A helix-borne tryptophan, offering both a broad aromatic face and a hydrogen-bonding nitrogen, marks this site on the SCP domain-containing protein of Haemonchus placei. The binder is a nanobody. Every structure and binding outcome here comes from computation rather than experiment.

Target sequence: MYTNDLVWSDEWAKKALDWAKSPEYSENVDPDLVVAGRRLIDNASDKPVWKKILDVLEDQFDEAEAELESLPPGTVYGCSGYMGTRNTKDDYVTAVCLYEKQ

Starting nanobody: QVQLQQSGGGLVQAGGSLRLSCAASGRTDKIRLMGWFRQAPGKEREFVGGILLSIEYITYADSVRGRFTISRDDAKATVYLQMNSLKPEDTAVYYCATSSSGDHKYRPENMEIWGQGTQVTVSS

Computed backbone of the complex, before any changes:
């Protein structure tokens, strides 16, 4: 509901994917607000990947509600998720939304 | 409430290395960002690098990129700043700071809790 005033950007979604895949250094990304989290994968679950990604984001959106509500109309954003490992030890679902005020 | 205890620092020759530590205690479950800042005499406090704890996303200021490394010890609630290839212009008081916000600009005025600071001096 509150995100109807926000503007989706494929460019920012690609940046969010880069963050989700490799949360290491990125010299060209400087968002105003980050909403992001990760959760250990339950491989026994039949839940599809996109729903696992949404579950991570729902927790993070609840925590960031006040910040999200304060974003000006026309704020550009993108979200993405990634399911994989960071150094091949554990499997995680990582979800990232990046916001840039205009 | 959160408390930050810093350790490390000191005097080193140019080209040398130091490791700073920032140990968080108290109600650390609300910390979203931890940042490292520094302040040289007569200058404003400036961002050095930071970490978004939920996904361990690390950001560095251009002036230290490639020379400084941030890392984390989950078991001890401690974040480190490894400083390599130190230069005289790195001389400053170094501070760690935390925020419960996702505001990723790491502006000093948005940081909520500050460590006590530690002096780093790099001689030529």
């Amino acid at each position: 509901m509150y995100t109807n005033d926000l503007v989706w950007s494929d460019e920012w979604a690609k940046k969010a994917l880069d963050w989700a895949k490799s949360p290491e250094y990125s010299e060209n990304v400087d968002p105003d607000l980050v909403v992001a989290g990760r959760r250990l994968i339950d491989n026994a679950s039949d839940k599809p990947v996109w729903k696992k990604i949404l579950d991570v984001l729902e927790d993070q959106f609840d925590e960031a509600e006040a910040e999200l509500e304060s974003l000006p109309p026309g704020t550009v954003y993108g979200c993405s998720g990634y399911m994989g490992t960071r150094n091949t030890k554990d499997d995680y679902v990582t979800a990232v939304c990046l916001y840039e005020k205009q | 409430q959160v408390q930050l205890q810093q350790s490390g620092g000191g005097l080193v020759q140019a080209g040398g290395s130091l490791r700073l530590s920032c140990a968080a205690s108290g109600r650390t479950d609300k910390i979203r960002l931890m940042g490292w800042f520094r302040q040289a005499p007569g200058k404003e406090r400036e961002f050095v690098g930071g970490i978004l704890l939920s996904i361990e996303y690390i950001t560095y200021a251009d002036s230290v990129r490639g020379r400084f490394t941030i890392s984390r010890d989950d078991a001890k609630a401690t974040v480190y700043l490894q400083m390599n290839s130190l230069k005289p212009e790195d001389t400053a008081v170094y501070y760690c700071a935390t925020s419960s916000s996702g505001d990723h600009k790491y502006r000093p005025e948005n940081m909520e809790i500050w460590g006590q600071g530690t002096q780093v001096t790099v001689s030529s």

Numbering is sequential along each chain, not by an antibody scheme. Initially, binder Tyr57 in CDR2 and His104 in CDR3 rest against that tryptophan, target Trp19. Binder Arg32, Glu56 and Lys105 form salt bridges with the target. Each candidate modifies the parent sequence, meaning the best design so far, and all substitutions are in the binder.

Problem: What does Tyr57Phe/Ser101Asp do?

Solution: Predicted affinity decreases sharply. Binder Tyr57 originally hydrogen-bonds to target Trp19 and Ser26, and binder Ser101 to target Glu67. The candidate cannot be placed reliably on the target. Losing the tyrosine hydroxyl or bringing two negative charges together could be responsible.

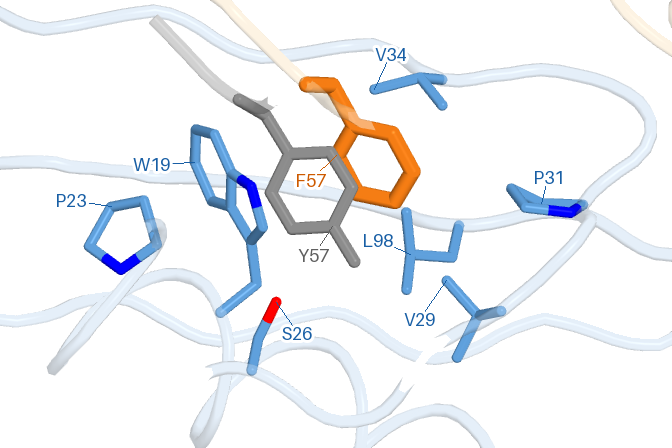
Tyr57Phe is shown with the old side chain gray, the new one orange and target residues, including Trp19, Pro23 and Ser26, blue. Here and below, any dashes link polar atoms that lie close in one sampled model; the text goes by what most predictions agree on, which may be fewer bonds.

Problem: How does Ser54Ala/Gly102Trp fare?

Solution: Predicted affinity increases, and this becomes the parent sequence. In CDR2, Ala54 gives up serine's hydrogen bond to the backbone of target Ala36. In CDR3, where glycine offers only backbone bonds, Trp102 spans target strand residues Leu33 and Val35 and helix residues Glu63, Ala64 and Glu67. That added packing plausibly drives the gain, although neither substitution is tested alone.

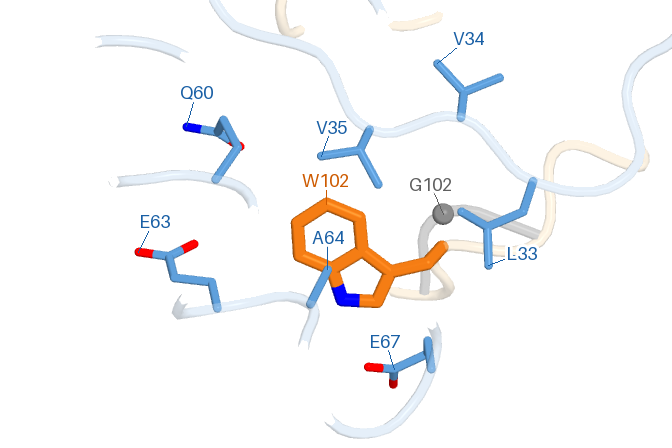
Gly102Trp is shown with target Leu33, Val35, Glu63, Ala64 and Glu67.

Problem: What happens with Tyr57Phe alone?

Solution: There is a large decrease in predicted affinity, and no dependable binding arrangement emerges. Phenylalanine lacks only the hydroxyl, suggesting that the tyrosine's hydrogen bond to target Trp19 helps anchor CDR2.

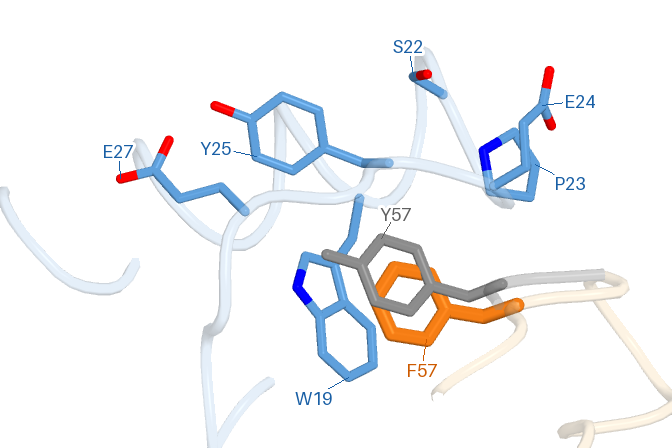
Tyr57Phe is shown with target Trp19, Pro23 and Tyr25.

Problem: What follows from His104Tyr in CDR3?

Solution: Predicted affinity increases, so Tyr104 joins Ala54 and Trp102 in the parent sequence. It keeps histidine's contacts with target Trp19 and Val34 and the backbone bond to target Asp32, while also reaching target Pro31. The larger ring probably fills this nonpolar patch better. Backbone bonds also appear from binder Ile58 to target Tyr25 and from binder Trp102 to target Val34.

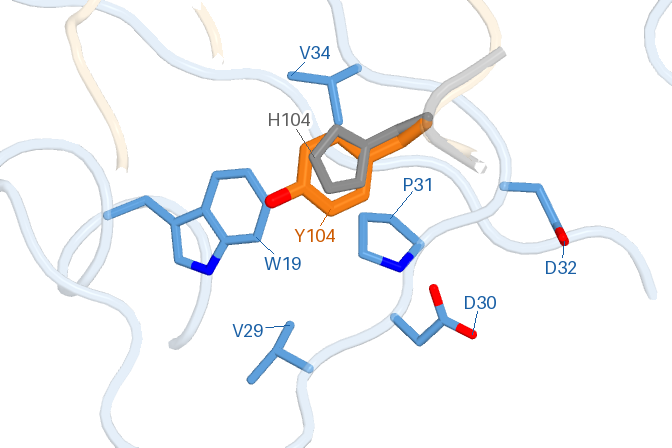
His104Tyr is shown with target Trp19, Pro31, Asp32 and Val34.

Problem: How does Leu52Ile in CDR2 compare?

Solution: Predicted affinity decreases steeply. The side chain trades contact with target Val34 for Trp19, and binder Ile55 and Ile58 lose hydrogen bonds to target Arg86 and Tyr25, respectively. Branching closer to the backbone may shift the loop.

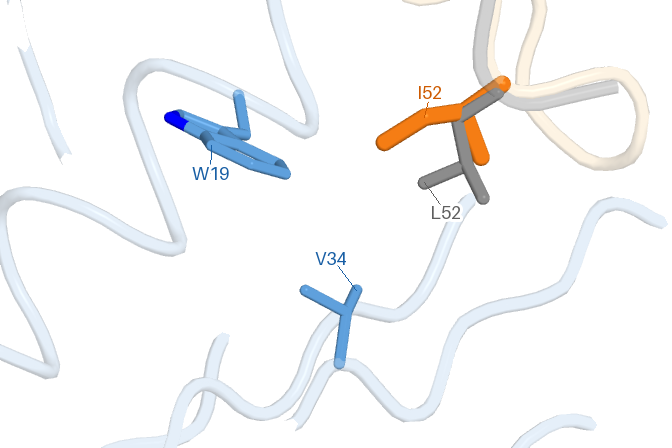
Leu52Ile is shown with target Trp19 and Val34.

Problem: What is the effect of Ser99Thr in CDR3?

Solution: Predicted affinity is essentially unchanged, and the parent sequence stays. Neither residue touches the target consistently, which may explain the tolerance, though binder Ile58 loses its backbone bond to target Tyr25.

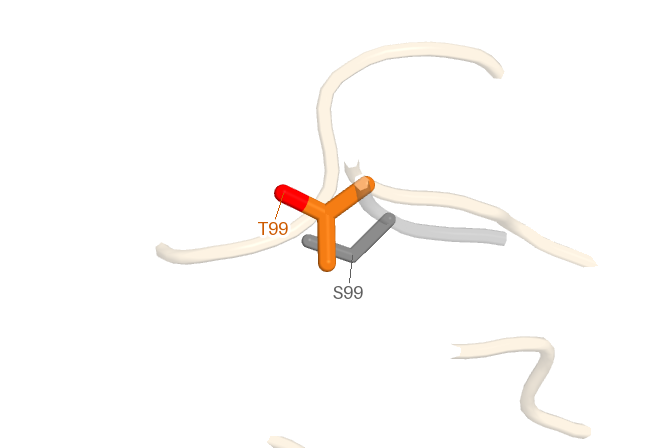
Ser99Thr is shown with no target residue near enough to draw.

Problem: What does Tyr57Phe/Trp102Ser do?

Solution: The pair greatly decreases predicted affinity. Binder Phe57 still lies against target Trp19 but lacks the hydrogen bond. Binder Ser102 bonds to target Glu67, yet of tryptophan's packing partners it keeps only target Leu33. Both losses probably contribute.

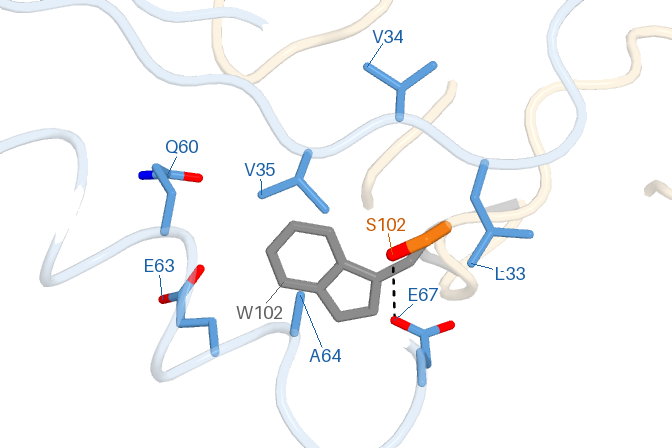
Trp102Ser is shown with target Leu33, Val34 and Glu67.

Problem: How does Ile58Met/Trp102Ser fare?

Solution: Predicted affinity decreases. Binder Ser102 again exchanges broad packing for hydrogen bonds to target Glu67. In CDR2, Met58 only grazes target Pro23 and Tyr25, with which isoleucine makes backbone bonds. Either change could account for the result.

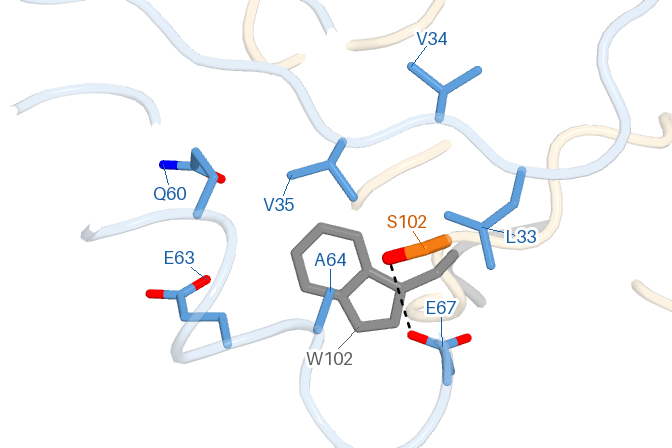
Trp102Ser is shown with target Leu33, Val35, Glu63 and Glu67.

Problem: What happens with Arg32Lys/Tyr57Phe?

Solution: Predicted affinity decreases markedly. Lys32 in CDR1 preserves arginine's salt bridge to target Glu63. Target Trp19, however, loses both its hydrogen bond to binder position 57 and its packing with binder Tyr104. Given its earlier effect alone, Tyr57Phe is the likelier cause.

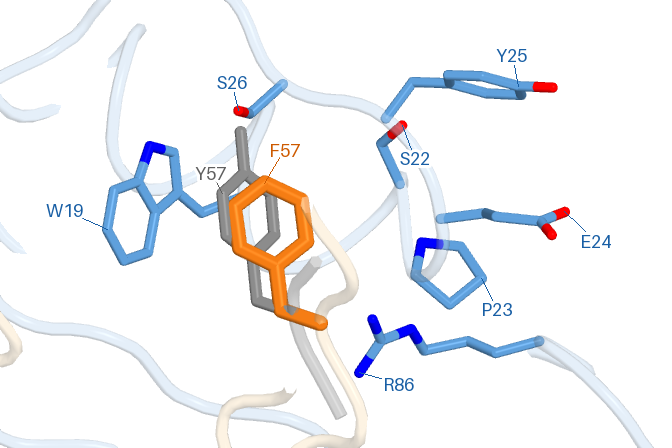
Tyr57Phe is shown with target Trp19, Ser22, Pro23 and Tyr25.

Problem: What follows from Asp103Ala in CDR3?

Solution: Predicted affinity holds about level, and the substitution is not kept. The aspartate merely brushes target Asp32 and Leu33, so its charge seems dispensable. Alanine's backbone bonds to target Glu67, while binder Ile55 loses its bond to target Arg86.

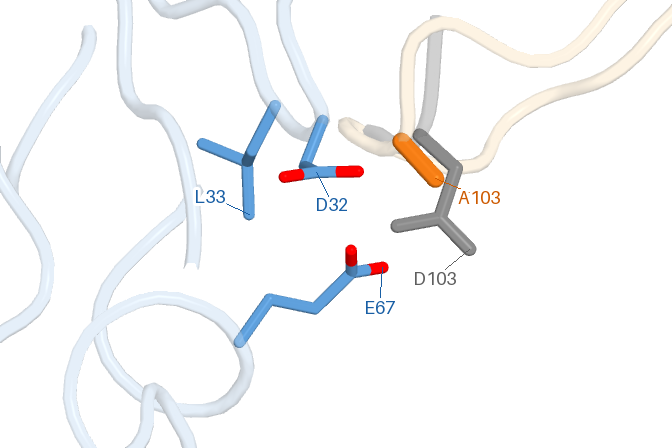
Asp103Ala is shown with target Asp32, Leu33 and Glu67.

Problem: How does Ile58Arg/Tyr104Phe compare?

Solution: Little changes in predicted affinity, and the parent sequence stands. Binder Phe104 reproduces tyrosine's contacts, suggesting that the ring matters more than the hydroxyl here. Binder Arg58 keeps the backbone bond to target Pro23 but not the one to Tyr25.

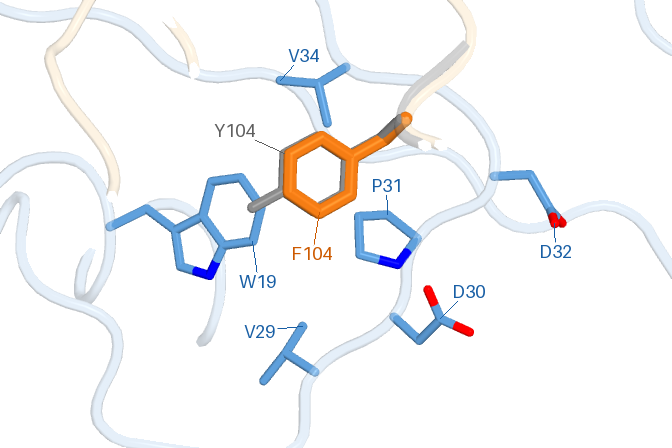
Tyr104Phe is shown with target Trp19, Pro31, Asp32 and Val34.

Problem: What is the effect of Tyr104Val?

Solution: Predicted affinity decreases sharply. Valine still touches target Pro31 and Val34 but loses target Trp19 and the backbone bond to Asp32. It appears too short to span the patch, and several CDR2 contacts disappear as well.

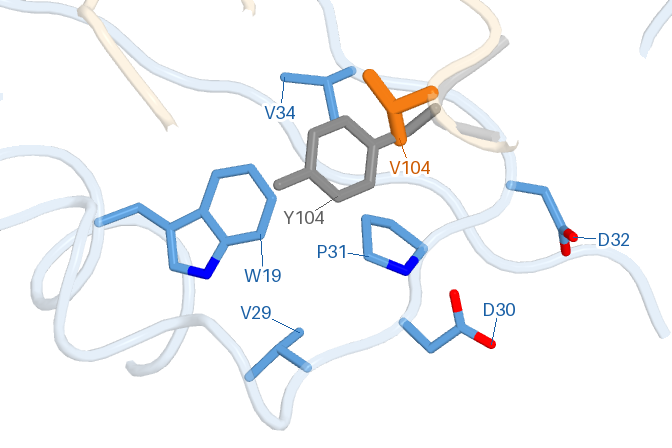
Tyr104Val is shown with target Trp19, Pro31 and Val34.

Problem: What does Thr59Val/Tyr104Ile do?

Solution: A large decrease in predicted affinity follows. In the parent sequence, Thr59 rests on target Tyr25 and Tyr104 on target Trp19, but the candidate's placement is too uncertain to read contacts. Removing the ring at binder position 104 is a plausible cause, though Thr59Val may contribute.

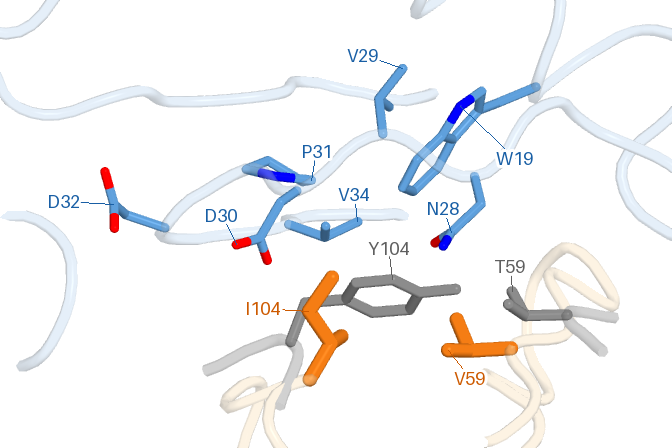
Tyr104Ile and Thr59Val are shown with target Trp19, Asn28, Pro31 and Val34.

Problem: How does Tyr57Leu fare?

Solution: Predicted affinity decreases. Leucine keeps contact with target Trp19, Glu24 and Tyr25 but loses Pro23 and the hydrogen bond to Trp19. This again suggests a role for the hydroxyl. The contacts do not explain why leucine costs less than phenylalanine does in an earlier parent sequence.

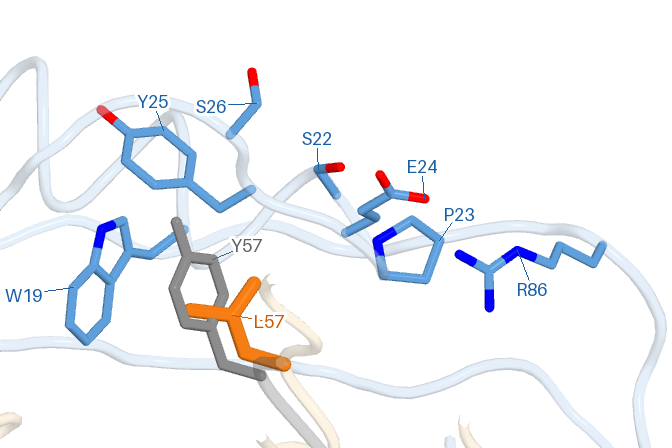
Tyr57Leu is shown with target Trp19, Pro23, Glu24 and Tyr25.

Problem: What happens with Ile58Leu/Trp102Tyr?

Solution: Predicted affinity stays about the same, so neither substitution is carried forward. Binder Tyr102 covers the same residues as tryptophan and adds hydrogen bonds to target Gln60, Glu63 and Glu67, while binder Leu58 loses the backbone bond to target Tyr25. Another large aromatic apparently serves at position 102.

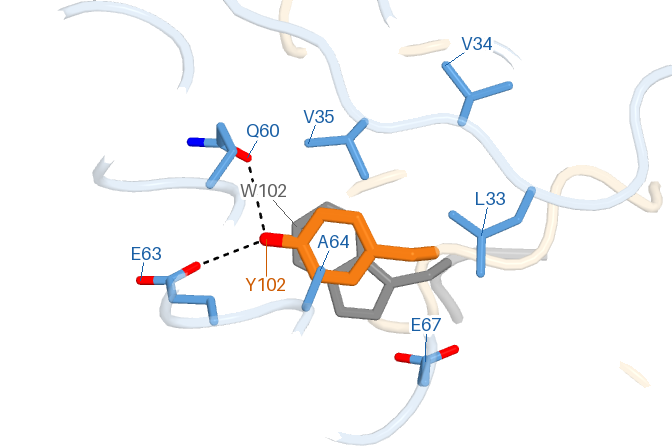
Trp102Tyr is shown with target Leu33, Val35, Gln60, Glu63 and Glu67.

Problem: What follows from Ala54Met?

Solution: This substitution decreases predicted affinity. Like alanine, methionine only skims target Ala36, Gly37 and Arg38, adding a faint touch on target Gln60. Binder Ile58 loses its bond to target Tyr25, so the extra bulk may disturb CDR2 without supplying useful packing.

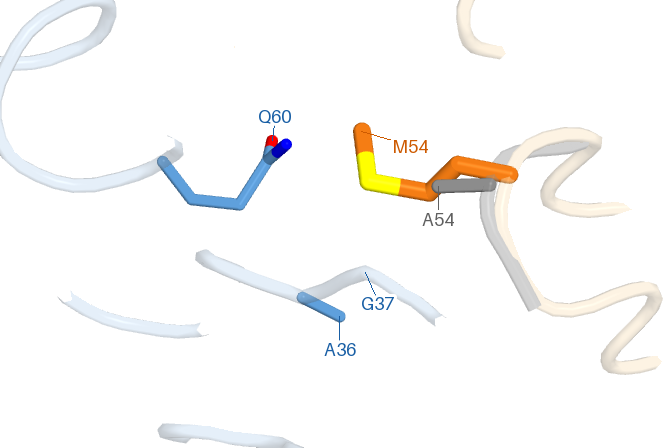
Ala54Met is shown with target Ala36, Gly37 and Gln60.

Problem: How does Arg32Asn/Trp102Thr compare?

Solution: Predicted affinity decreases greatly, and the modelled complex is unreliable. Neutral asparagine cannot replace the salt bridge to target Glu63, and threonine is probably too small to bridge the target's strand and helix. Their separate effects are unknown.

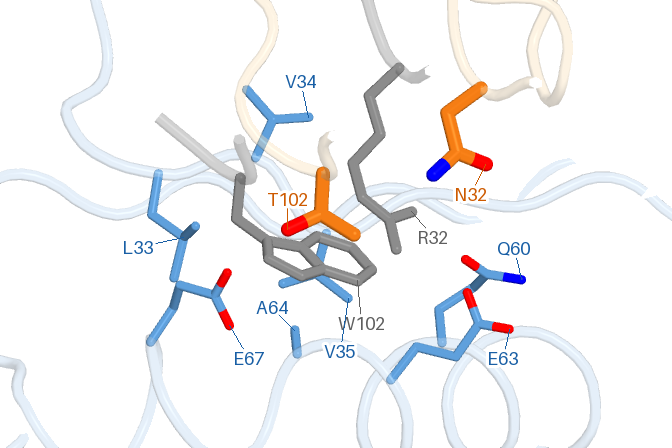
Trp102Thr and Arg32Asn are shown with target Leu33, Val35, Glu63 and Glu67.

Problem: What is the effect of Glu56Gly/Ile58Leu?

Solution: Predicted affinity decreases. Glycine removes the salt bridge and packing with target Arg38, while binder Leu58 contacts target Glu24 instead of bonding to Pro23 and Tyr25. Because Ile58Leu is tolerated alongside Trp102Tyr, the lost glutamate or glycine's flexibility is the likelier explanation, though neither is isolated.

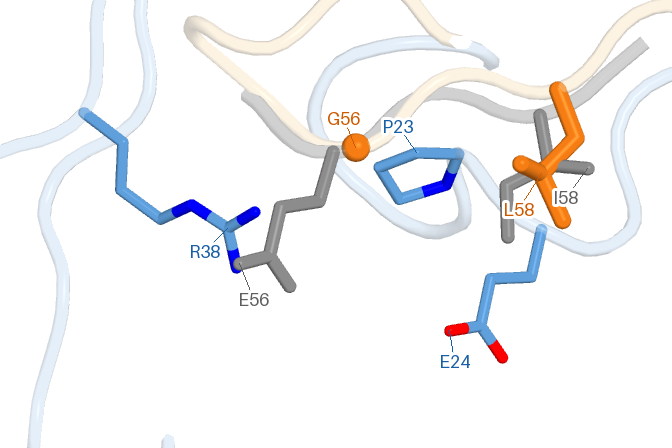
Ile58Leu and Glu56Gly are shown with target Pro23, Glu24 and Arg38.

The best design overall is Ser54Ala/Gly102Trp/His104Tyr. Its predicted affinity is far above that of the starting nanobody, and its interface is modelled with moderate confidence.

Final sequence: QVQLQQSGGGLVQAGGSLRLSCAASGRTDKIRLMGWFRQAPGKEREFVGGILLAIEYITYADSVRGRFTISRDDAKATVYLQMNSLKPEDTAVYYCATSSSWDYKYRPENMEIWGQGTQVTVSS

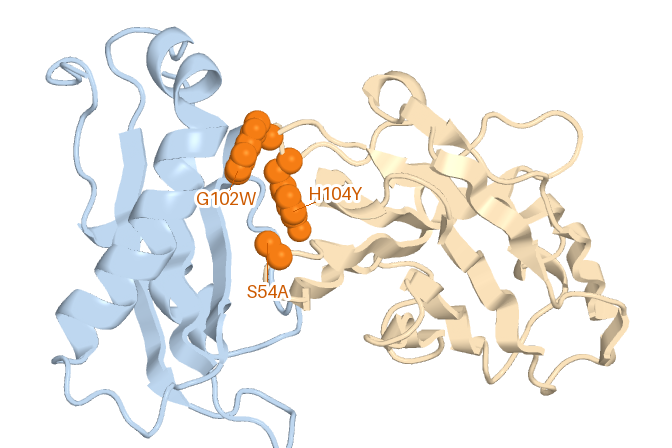
The final complex is shown with the target pale blue, the binder pale orange and the side chains that differ from the start as orange spheres.

The predictions favor a binder built around three aromatic positions. Position 57 needs tyrosine, which both packs against target Trp19 and hydrogen-bonds to it. Position 104 suits tyrosine or phenylalanine, covering target Trp19, Pro31 and Val34. Position 102 suits tryptophan or tyrosine, lying between the target's Leu33–Val35 strand and Glu63–Glu67 helix.

Around these, the favored binder keeps leucine at 52, a small residue at 54, glutamate at 56 opposite target Arg38, and a positive charge at 32 opposite target Glu63, although the evidence for both charges comes from paired substitutions. Binder Ile55 and Lys105 also make contacts but are untested, while positions 58, 99 and 103 tolerate some change. The predictions argue against removing the hydroxyl at 57, placing small or aliphatic residues at 102 or 104, using isoleucine at 52, and adding bulk at 54.